The target is colicin immunity protein.

Target sequence: MNIDHQRRYESPDDFFVLGGSVVMKVSADPAIAICVAAAEHGLVVARIEGGIWHNSGFEARLDCIWDGVDPPVDRRTTEQNNCAAADFVRSERKLHDAFVITAPPMAGWCSSYKPRKQ

Starting binder sequence: NSEEEEREFGYILYRARKPLKEVIEILHGDRKELLKEGLSPDEAREVIRERAKEKLKEVAKEFEGEDRELFLKFFDAFVNYIMSYFGEYYGYYQ

Predicted starting complex, target first:
Amino acid sequence: MNIDHQRRYESPDDFFVLGGSVVMKVSADPAIAICVAAAEHGLVVARIEGGIWHNSGFEARLDCIWDGVDPPVDRRTTEQNNCAAADFVRSERKLHDAFVITAPPMAGWCSSYKPRKQ
Amino acid sequence: NSEEEEREFGYILYRARKPLKEVIEILHGDRKELLKEGLSPDEAREVIRERAKEKLKEVAKEFEGEDRELFLKFFDAFVNYIMSYFGEYYGYYQ
Repeated sequence: MNIDHQRRYESPDDFFVLGGSVVMKVSADPAIAICVAAAEHGLVVARIEGGIWHNSGFEARLDCIWDGVDPPVDRRTTEQNNCAAADFVRSERKLHDAFVITAPPMAGWCSSYKPRKQ
Repeated sequence: NSEEEEREFGYILYRARKPLKEVIEILHGDRKELLKEGLSPDEAREVIRERAKEKLKEVAKEFEGEDRELFLKFFDAFVNYIMSYFGEYYGYYQ
């Protein structure tokens, strides 16, 4: 299933089921839930880009960017990082109502998008 | 527009996220100066689009091999991504 780029998503489960990292726009409450749940899905939140949702689409705001740790990172670091990511969204939701979450695997990608070999 | 293309774009945009933020920051400064010079918002946006393309060519040089090919595959999507910070609220690669 393709992600709808003209939609602001309201379900955190859609993020994990559809692979929403980088491309999915979500509301603030699902963004918080995604950040909190991401570690149990093996994901570290590396960046959040927030902004304003218009009928014509997402207005990205340079004053609403958060950077997390870069993988590879262990589970404990991931959990601490992702809690900070959730706190960022809680703080920003007063002014911004749409978010894009970049959540790579905490173990890291192999080159290009291909699965890691074991 | 497949699921594979979305994963590819997600990967390469993640890899480029730091230089892309720097480009956006520079271009925001450029936009401010263009407006001071008397360009309309629409005129400034078109100048910014052209400068974004030039800066993206430089960002592409930070990648090699398959990653550079992947970056270039999504070049127009990267232009759209940057322009989402400049009043074009459109999907990345539509």

All structures and binding outcomes here are computed predictions, not measurements.

## Step 1

Q: Which way does predicted binding move on changing the binder's lysine 21 to arginine and tyrosine 89 to methionine?

A: It deteriorates, so the starting design remains the parent, the best design so far. Arg21 keeps the salt bridge to target Asp67 but puts its charge near target Arg47, which may repel it. Met89 trades target Phe58 for His54, Ser56 and Glu59. Either replacement could be responsible.

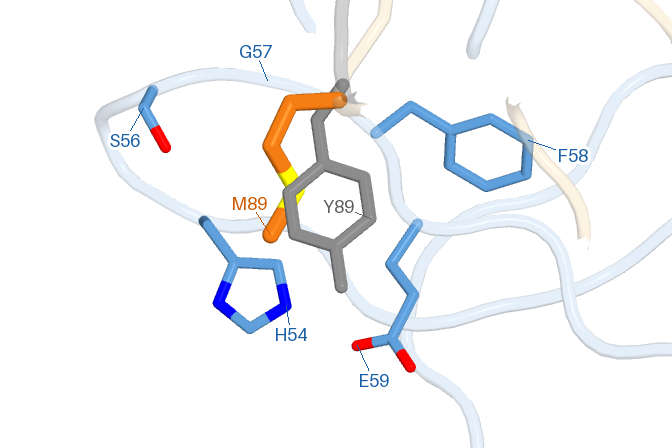
Tyrosine 89 to methionine, with the old side chain gray, the new one orange, and target His54 and Ser56 through Glu59 blue. Dashes in these pictures mark polar contacts in a single prediction; a bond that most other predictions lack is treated as absent in the text.

## Step 2

Q: Would changing tyrosine 14 to phenylalanine and tyrosine 85 to phenylalanine strengthen the binder's predicted grip?

A: No, it weakens. Both rings keep their packing, but Phe85 lacks the hydroxyl that hydrogen-bonds to target Glu49. That is a plausible cause, though position 14 may contribute.

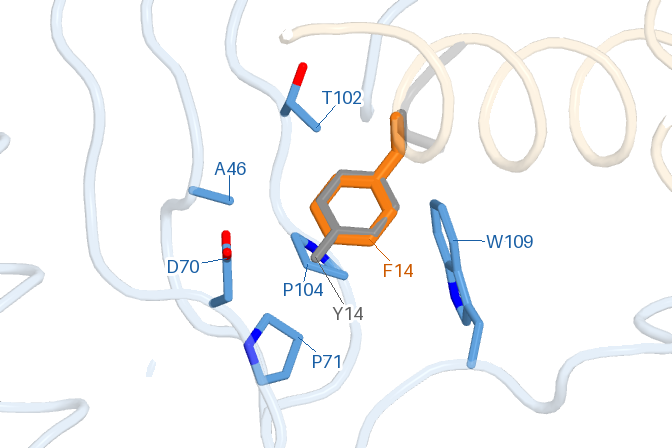
Tyrosine 14 to phenylalanine, beside target Asp70, Pro71 and Trp109.

## Step 3

Q: True or false: changing leucine 13 to phenylalanine and glutamate 88 to proline loosens predicted binding.

A: False; it tightens, and this variant becomes the parent. Phe13 still rests against target Val22. Where glutamate has no steady partner, Pro88 meets target His54, Ser56 and Gly57, and binder Tyr89 gains a backbone hydrogen bond with target Phe58. Proline's rigidity may settle the binder's loop against this strand.

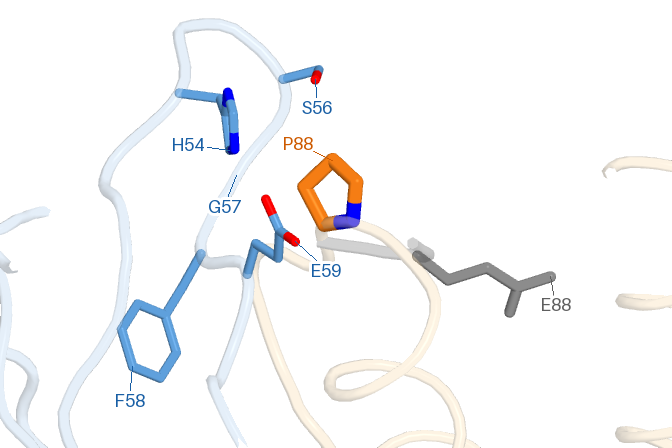
Glutamate 88 to proline near target His54, Ser56 and Gly57, with the old binder overlaid on the new pose.

## Step 4

Q: How does modelled binding respond to changing lysine 18 to asparagine, tyrosine 85 to arginine and tyrosine 90 to serine?

A: It declines. Asn18 loses the salt bridge to target Asp70, and little Ser90 gives up tyrosine's broad contact, only grazing target Ser56. Arg85 pairs with target Glu49 but leaves Arg61, Leu62 and Ile65, and the binder shifts. The new charge pair apparently cannot cover these losses.

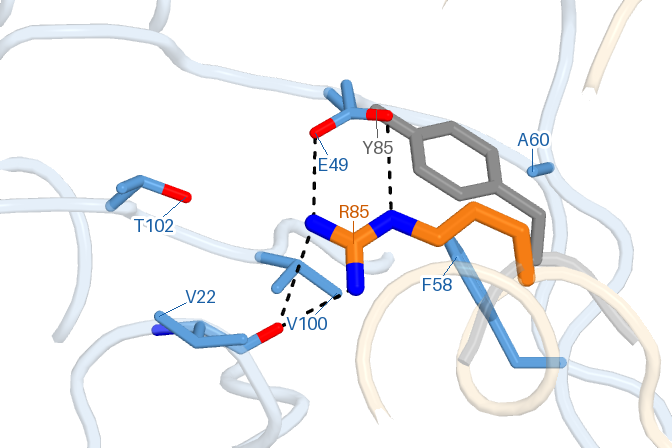
Tyrosine 85 to arginine near target Val22 and Glu49, with the old binder overlaid on the new pose.

## Step 5

Q: Does changing tyrosine 85 to histidine and glycine 87 to arginine give a firmer predicted hold?

A: No, a far weaker one. The shorter His85 retains target Ala60 and Leu62 but loses Arg61, Ile65 and the Glu49 hydrogen bond. Arg87 merely brushes target Glu59, and may deprive the loop of glycine's useful flexibility.

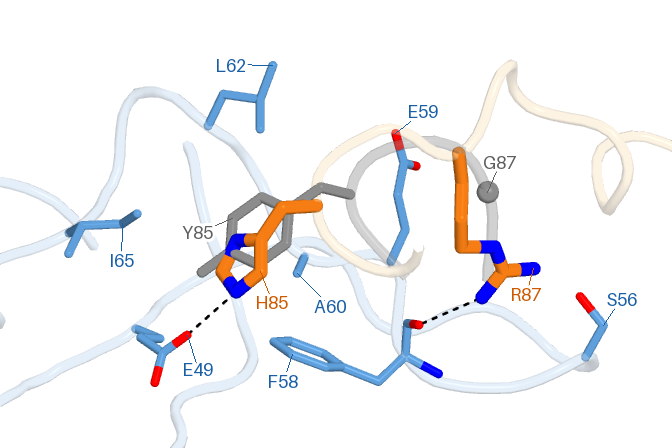
Tyrosine 85 to histidine and glycine 87 to arginine, with target Glu49, Glu59 and Leu62.

## Step 6

Q: True or false: changing serine 2 to alanine, tyrosine 81 to arginine and tyrosine 85 to methionine lowers computed affinity.

A: True, by a wide margin. Ala2 loses a hydrogen bond to target Asn2. Arg81 forms a salt bridge with target Glu49, while Met85 loses both Glu49 and Ile65, and the binder moves. As in step 4, an opposite charge facing Glu49 seems insufficient.

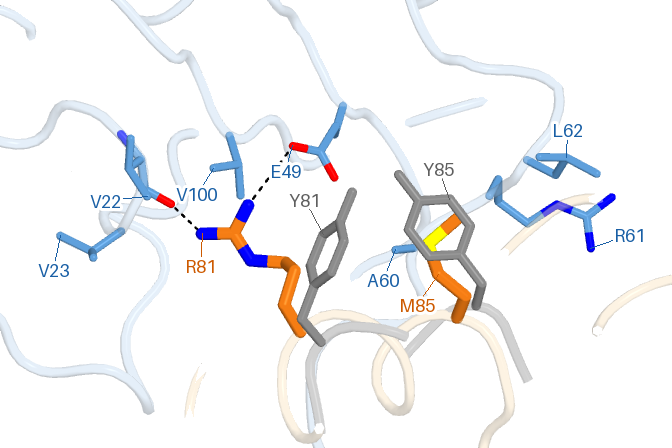
Tyrosine 81 to arginine and tyrosine 85 to methionine, with target Val22, Glu49 and Leu62.

## Step 7

Q: In which direction, if any, does predicted binding go on changing glutamate 3 to aspartate and proline 88 to isoleucine?

A: It stays about level, and the parent is kept. Asp3 touches target Met1 without glutamate's hydrogen bond. Ile88 loses target Ser56 but still covers His54 and Gly57, suggesting that another nonpolar side chain can serve here.

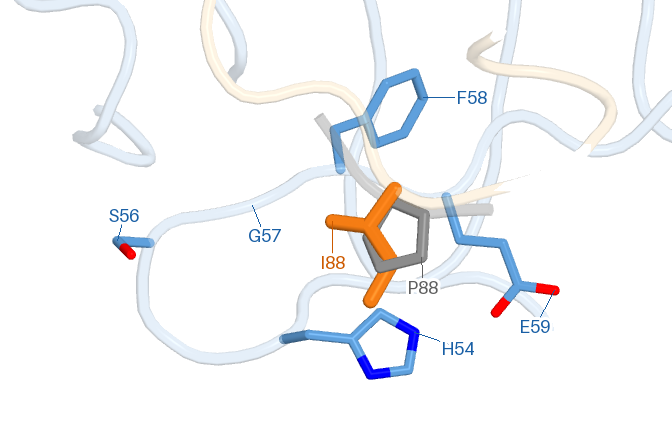
Proline 88 to isoleucine, beside target His54 and Gly57.

## Step 8

Q: Would changing histidine 28 to tryptophan, tyrosine 81 to methionine and tyrosine 92 to isoleucine strengthen the modelled grip?

A: No, it weakens greatly. None of the new side chains finds a steady partner: position 28 loses target Leu62, position 81 its hydrogen bond to target Glu49, and position 92 its glancing contacts. The binder shifts and forfeits the backbone bond to target Phe58.

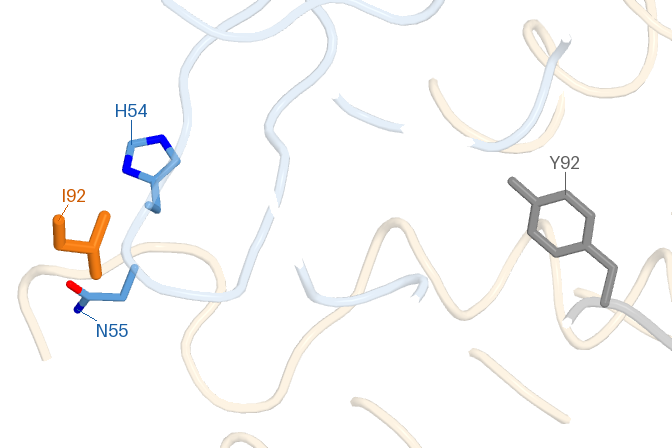
Tyrosine 92 to isoleucine near target His54 and Asn55, with the old binder overlaid on the new pose.

## Step 9

Q: True or false: after changing tyrosine 14 to serine and lysine 21 to alanine, the binder is expected to bind less tightly.

A: True, much less. The variant cannot be placed reliably, so its contacts are unknown. In the parent, Tyr14 lies against target Ala46, Pro71, Thr102, Pro104 and Trp109, and Lys21 pairs with target Asp67. Such small replacements probably cannot fill either role.

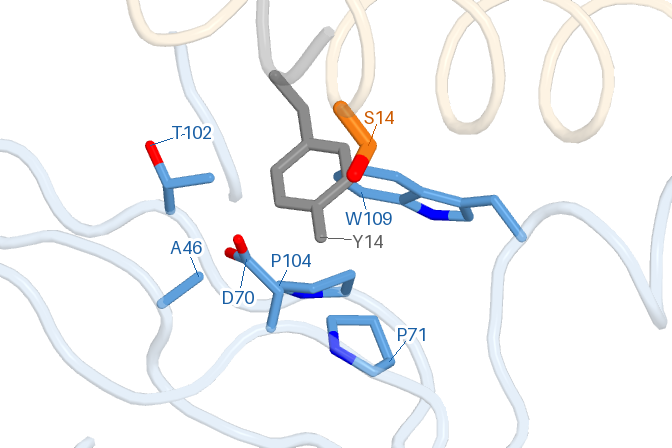
Tyrosine 14 to serine, with target Pro71, Pro104 and Trp109.

## Step 10

Q: What happens to predicted binding on changing glutamate 3 to alanine and tyrosine 89 to valine?

A: It improves, and both replacements enter the parent. Ala3 gives up the hydrogen bond to target Met1. Val89 keeps the backbone bond with target Phe58, and binder Tyr11 and Tyr92 gain packing against target Tyr113 and Lys25, respectively. Valine favors an extended backbone, which may suit pairing with a strand, but its effect is not isolated.

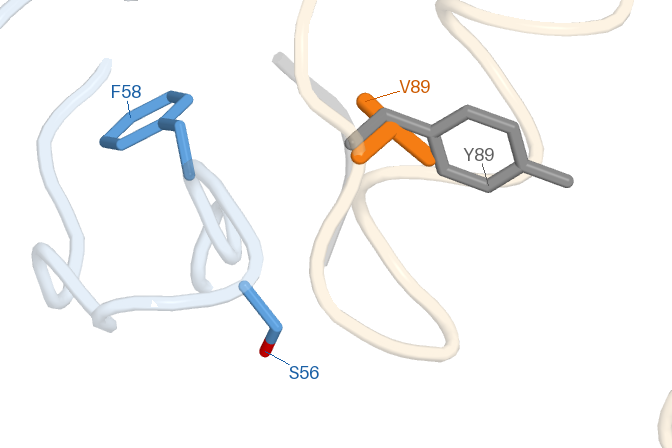
Tyrosine 89 to valine, beside target Ser56 and Phe58.

## Step 11

Q: Does changing alanine 3 to glutamate, tyrosine 90 to histidine and tyrosine 93 to isoleucine tighten the computed grip?

A: Yes, and this becomes the parent. His90 keeps target Gln6 and Ser56, leaves Gly57 and adds a hydrogen bond to the Ser56 backbone. Ile93 preserves contact with target His5, while the restored Glu3 only skims target Met1 and Asn2. Binder Glu6 gains a hydrogen bond to the backbone of target Ile3. The new bonds may explain the gain.

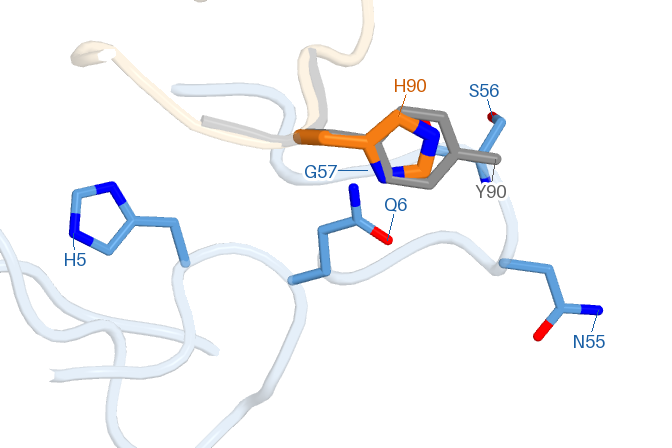
Tyrosine 90 to histidine, beside target Gln6 and Ser56.

## Step 12

Q: True or false: changing lysine 18 to asparagine, glycine 91 to leucine and isoleucine 93 to threonine loosens modelled binding.

A: True. Asn18 exchanges the salt bridge with target Asp70 for a hydrogen bond to target Arg47. Leu91 and Thr93 both engage target His5, but binder Glu6 loses its hydrogen bonds to target Ile3 and His5. The new contacts seem worth less than the old.

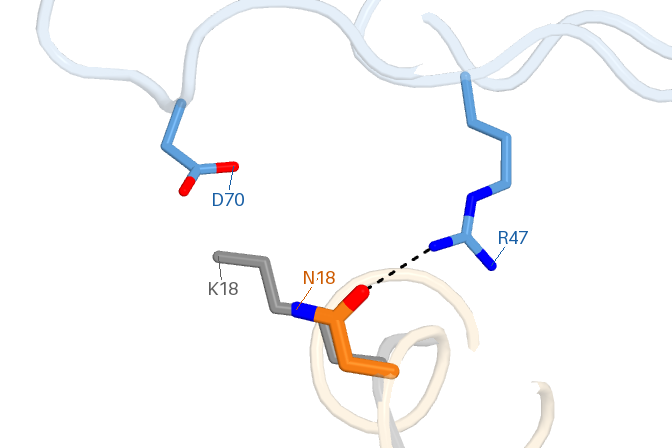
Lysine 18 to asparagine, with target Arg47 and Asp70.

## Step 13

Q: Which way does computed binding go on changing tyrosine 11 to serine, serine 84 to proline and glycine 87 to glutamine?

A: Sharply down. Ser11 loses the ring's packing against target Trp109 and Lys114, and the binder repositions. Pro84 keeps the backbone bond to target Ala60, though proline may strain its helix. Gln87 gains closer contact with target Glu59, apparently too little to compensate.

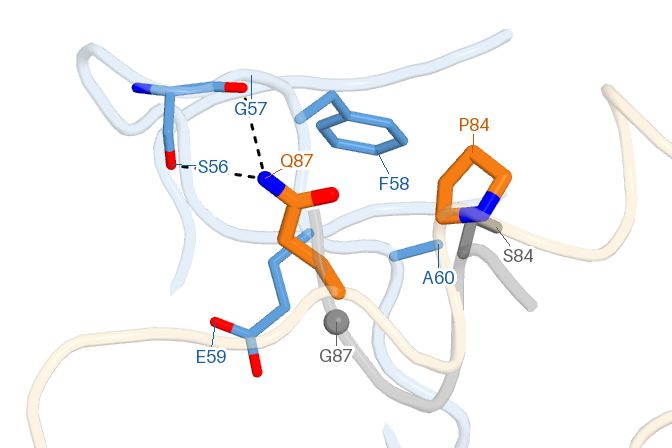
Serine 84 to proline and glycine 87 to glutamine, with target Glu59 and Ala60.

## Step 14

Q: Would changing glutamate 4 to tryptophan and serine 84 to lysine strengthen the predicted hold?

A: No, it becomes far weaker. Trp4 reaches target Pro115 and Arg116 from a previously unengaged position. Lys84, however, loses the backbone bond to target Ala60 and brings positive charge near target Lys25, making it the likelier culprit.

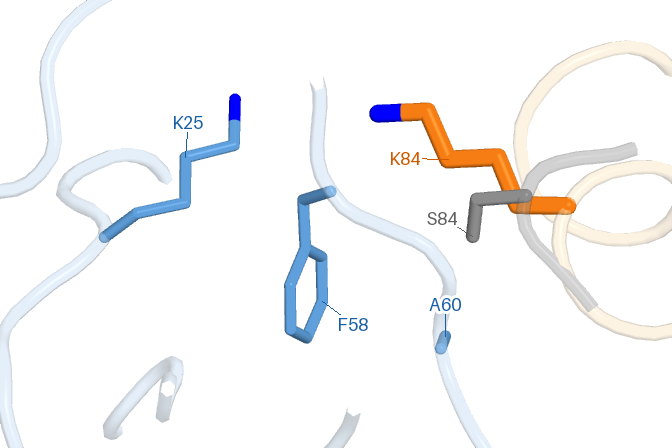
Serine 84 to lysine, with target Lys25, Phe58 and Ala60.

## Step 15

Q: True or false: changing tyrosine 14 to phenylalanine and proline 88 to glycine reduces expected affinity.

A: True, and greatly. Phe14 loses target Ala46 and the hydrogen bond that this parent's tyrosine makes to target Asp70. Gly88 surrenders nearly all of proline's packing and probably slackens the loop. Binder Glu6 also lets go of target Ile3.

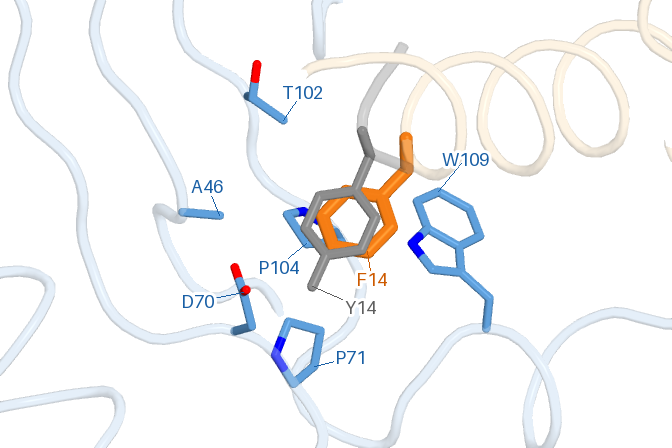
Tyrosine 14 to phenylalanine, with target Ala46, Asp70 and Trp109.

## Step 16

Q: How does predicted binding respond to changing the binder's phenylalanine 13 to lysine and aspartate 67 to glutamate?

A: It deteriorates. Lys13 keeps target Val22 and adds a salt bridge to target Glu49, while binder Glu67 loses aspartate's bridge to target Lys114. That loss, or the cost of placing a charge against nonpolar valine, may outweigh the gain.

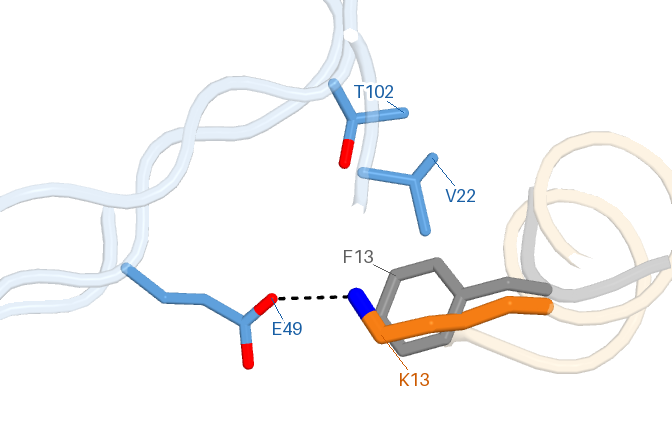
Phenylalanine 13 to lysine, with target Val22, Glu49 and Thr102.

## Step 17

Q: Does changing phenylalanine 13 to histidine, proline 88 to aspartate and histidine 90 to tyrosine firm up the modelled grip?

A: No, it weakens. His13 still meets target Val22, though with a more polar ring. Asp88 loses proline's packing and only brushes target Phe58, and Tyr90 loses the hydrogen bond to target Ser56. Together with step 3, this suggests that acids suit position 88 poorly.

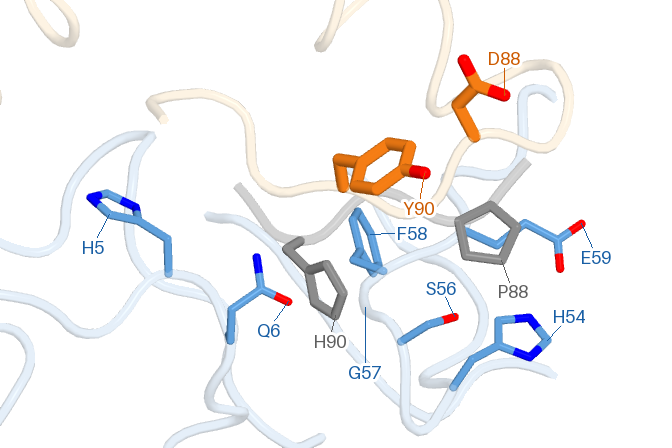
Proline 88 to aspartate and histidine 90 to tyrosine, with target Gln6, Ser56 and Phe58.

## Step 18

Q: True or false: changing arginine 17 to asparagine and valine 89 to leucine leaves predicted binding looser than the parent's.

A: True. Both positions keep their backbone bonds, to target Arg47 and Phe58 respectively. Asn17 removes a like charge beside Arg47 but also the salt bridge to target Asp70, which may matter more. Contacts around Leu89 rearrange too, so the cause is uncertain.

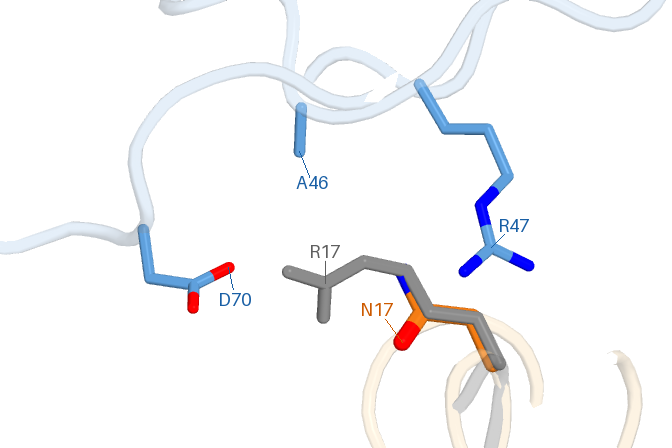
Arginine 17 to asparagine, with target Ala46, Arg47 and Asp70.

## Step 19

Q: What becomes of computed binding on changing tyrosine 14 to lysine and arginine 17 to lysine?

A: It falls steeply. Neither lysine holds a steady contact, so the packing around target Trp109 and the bonds to target Arg47 and Asp70 disappear. The binder shifts, and its Lys18 also parts from Asp70. A charged chain is probably a poor substitute for a ring on the largely nonpolar patch facing position 14.

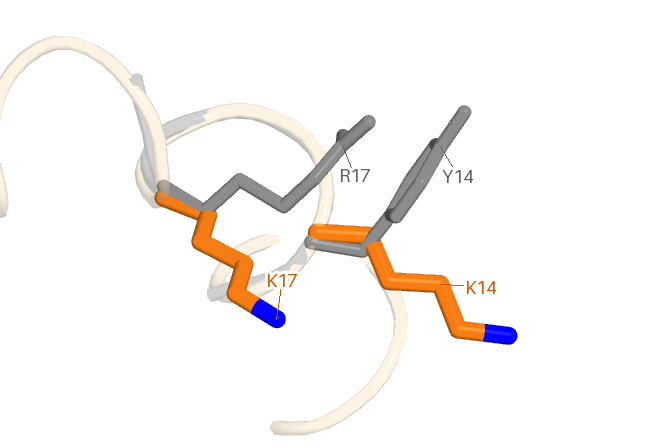
Tyrosine 14 to lysine and arginine 17 to lysine, with the old binder overlaid on the new pose.

## What the target wants

The best design comes from step 11 and is predicted to bind far better than the start, with a confidently modelled interface. It carries leucine 13 to phenylalanine, glutamate 88 to proline, tyrosine 89 to valine, tyrosine 90 to histidine and tyrosine 93 to isoleucine.

Final binder sequence: NSEEEEREFGYIFYRARKPLKEVIEILHGDRKELLKEGLSPDEAREVIRERAKEKLKEVAKEFEGEDRELFLKFFDAFVNYIMSYFGPVHGYIQ

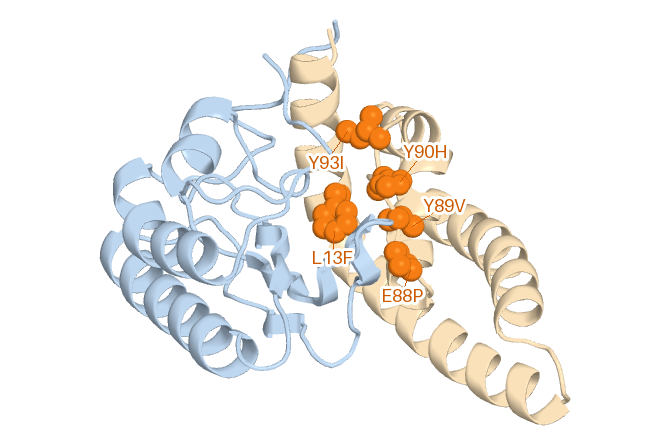
The final complex, with the target pale blue, the binder pale orange and side chains that differ from the start as orange spheres.

Because replacements always come in groups, preferences at single positions are inferences. On the binder's first helix, the predictions favor tyrosines at 11 and 14 against the target's Trp109 region, and a nonpolar ring at 13 against target Val22. They also favor binder Arg17 and Lys18 facing target Asp70, and binder Lys21 facing target Asp67.

On the third helix, they favor tyrosines at 81 and 85, which combine packing with hydrogen bonds to target Glu49, and serine at 84, whose backbone pairs with target Ala60. In the following loop, they favor glycine at 87, proline or isoleucine at 88, valine at 89 and histidine at 90, along the target's His54 to Glu59 stretch, with isoleucine at 93 against target His5.

The predictions disfavor replacing the binder's interface tyrosines on those helices, dropping its salt bridges to target Asp70, putting positive charge at 84, or placing glycine or an acid at 88.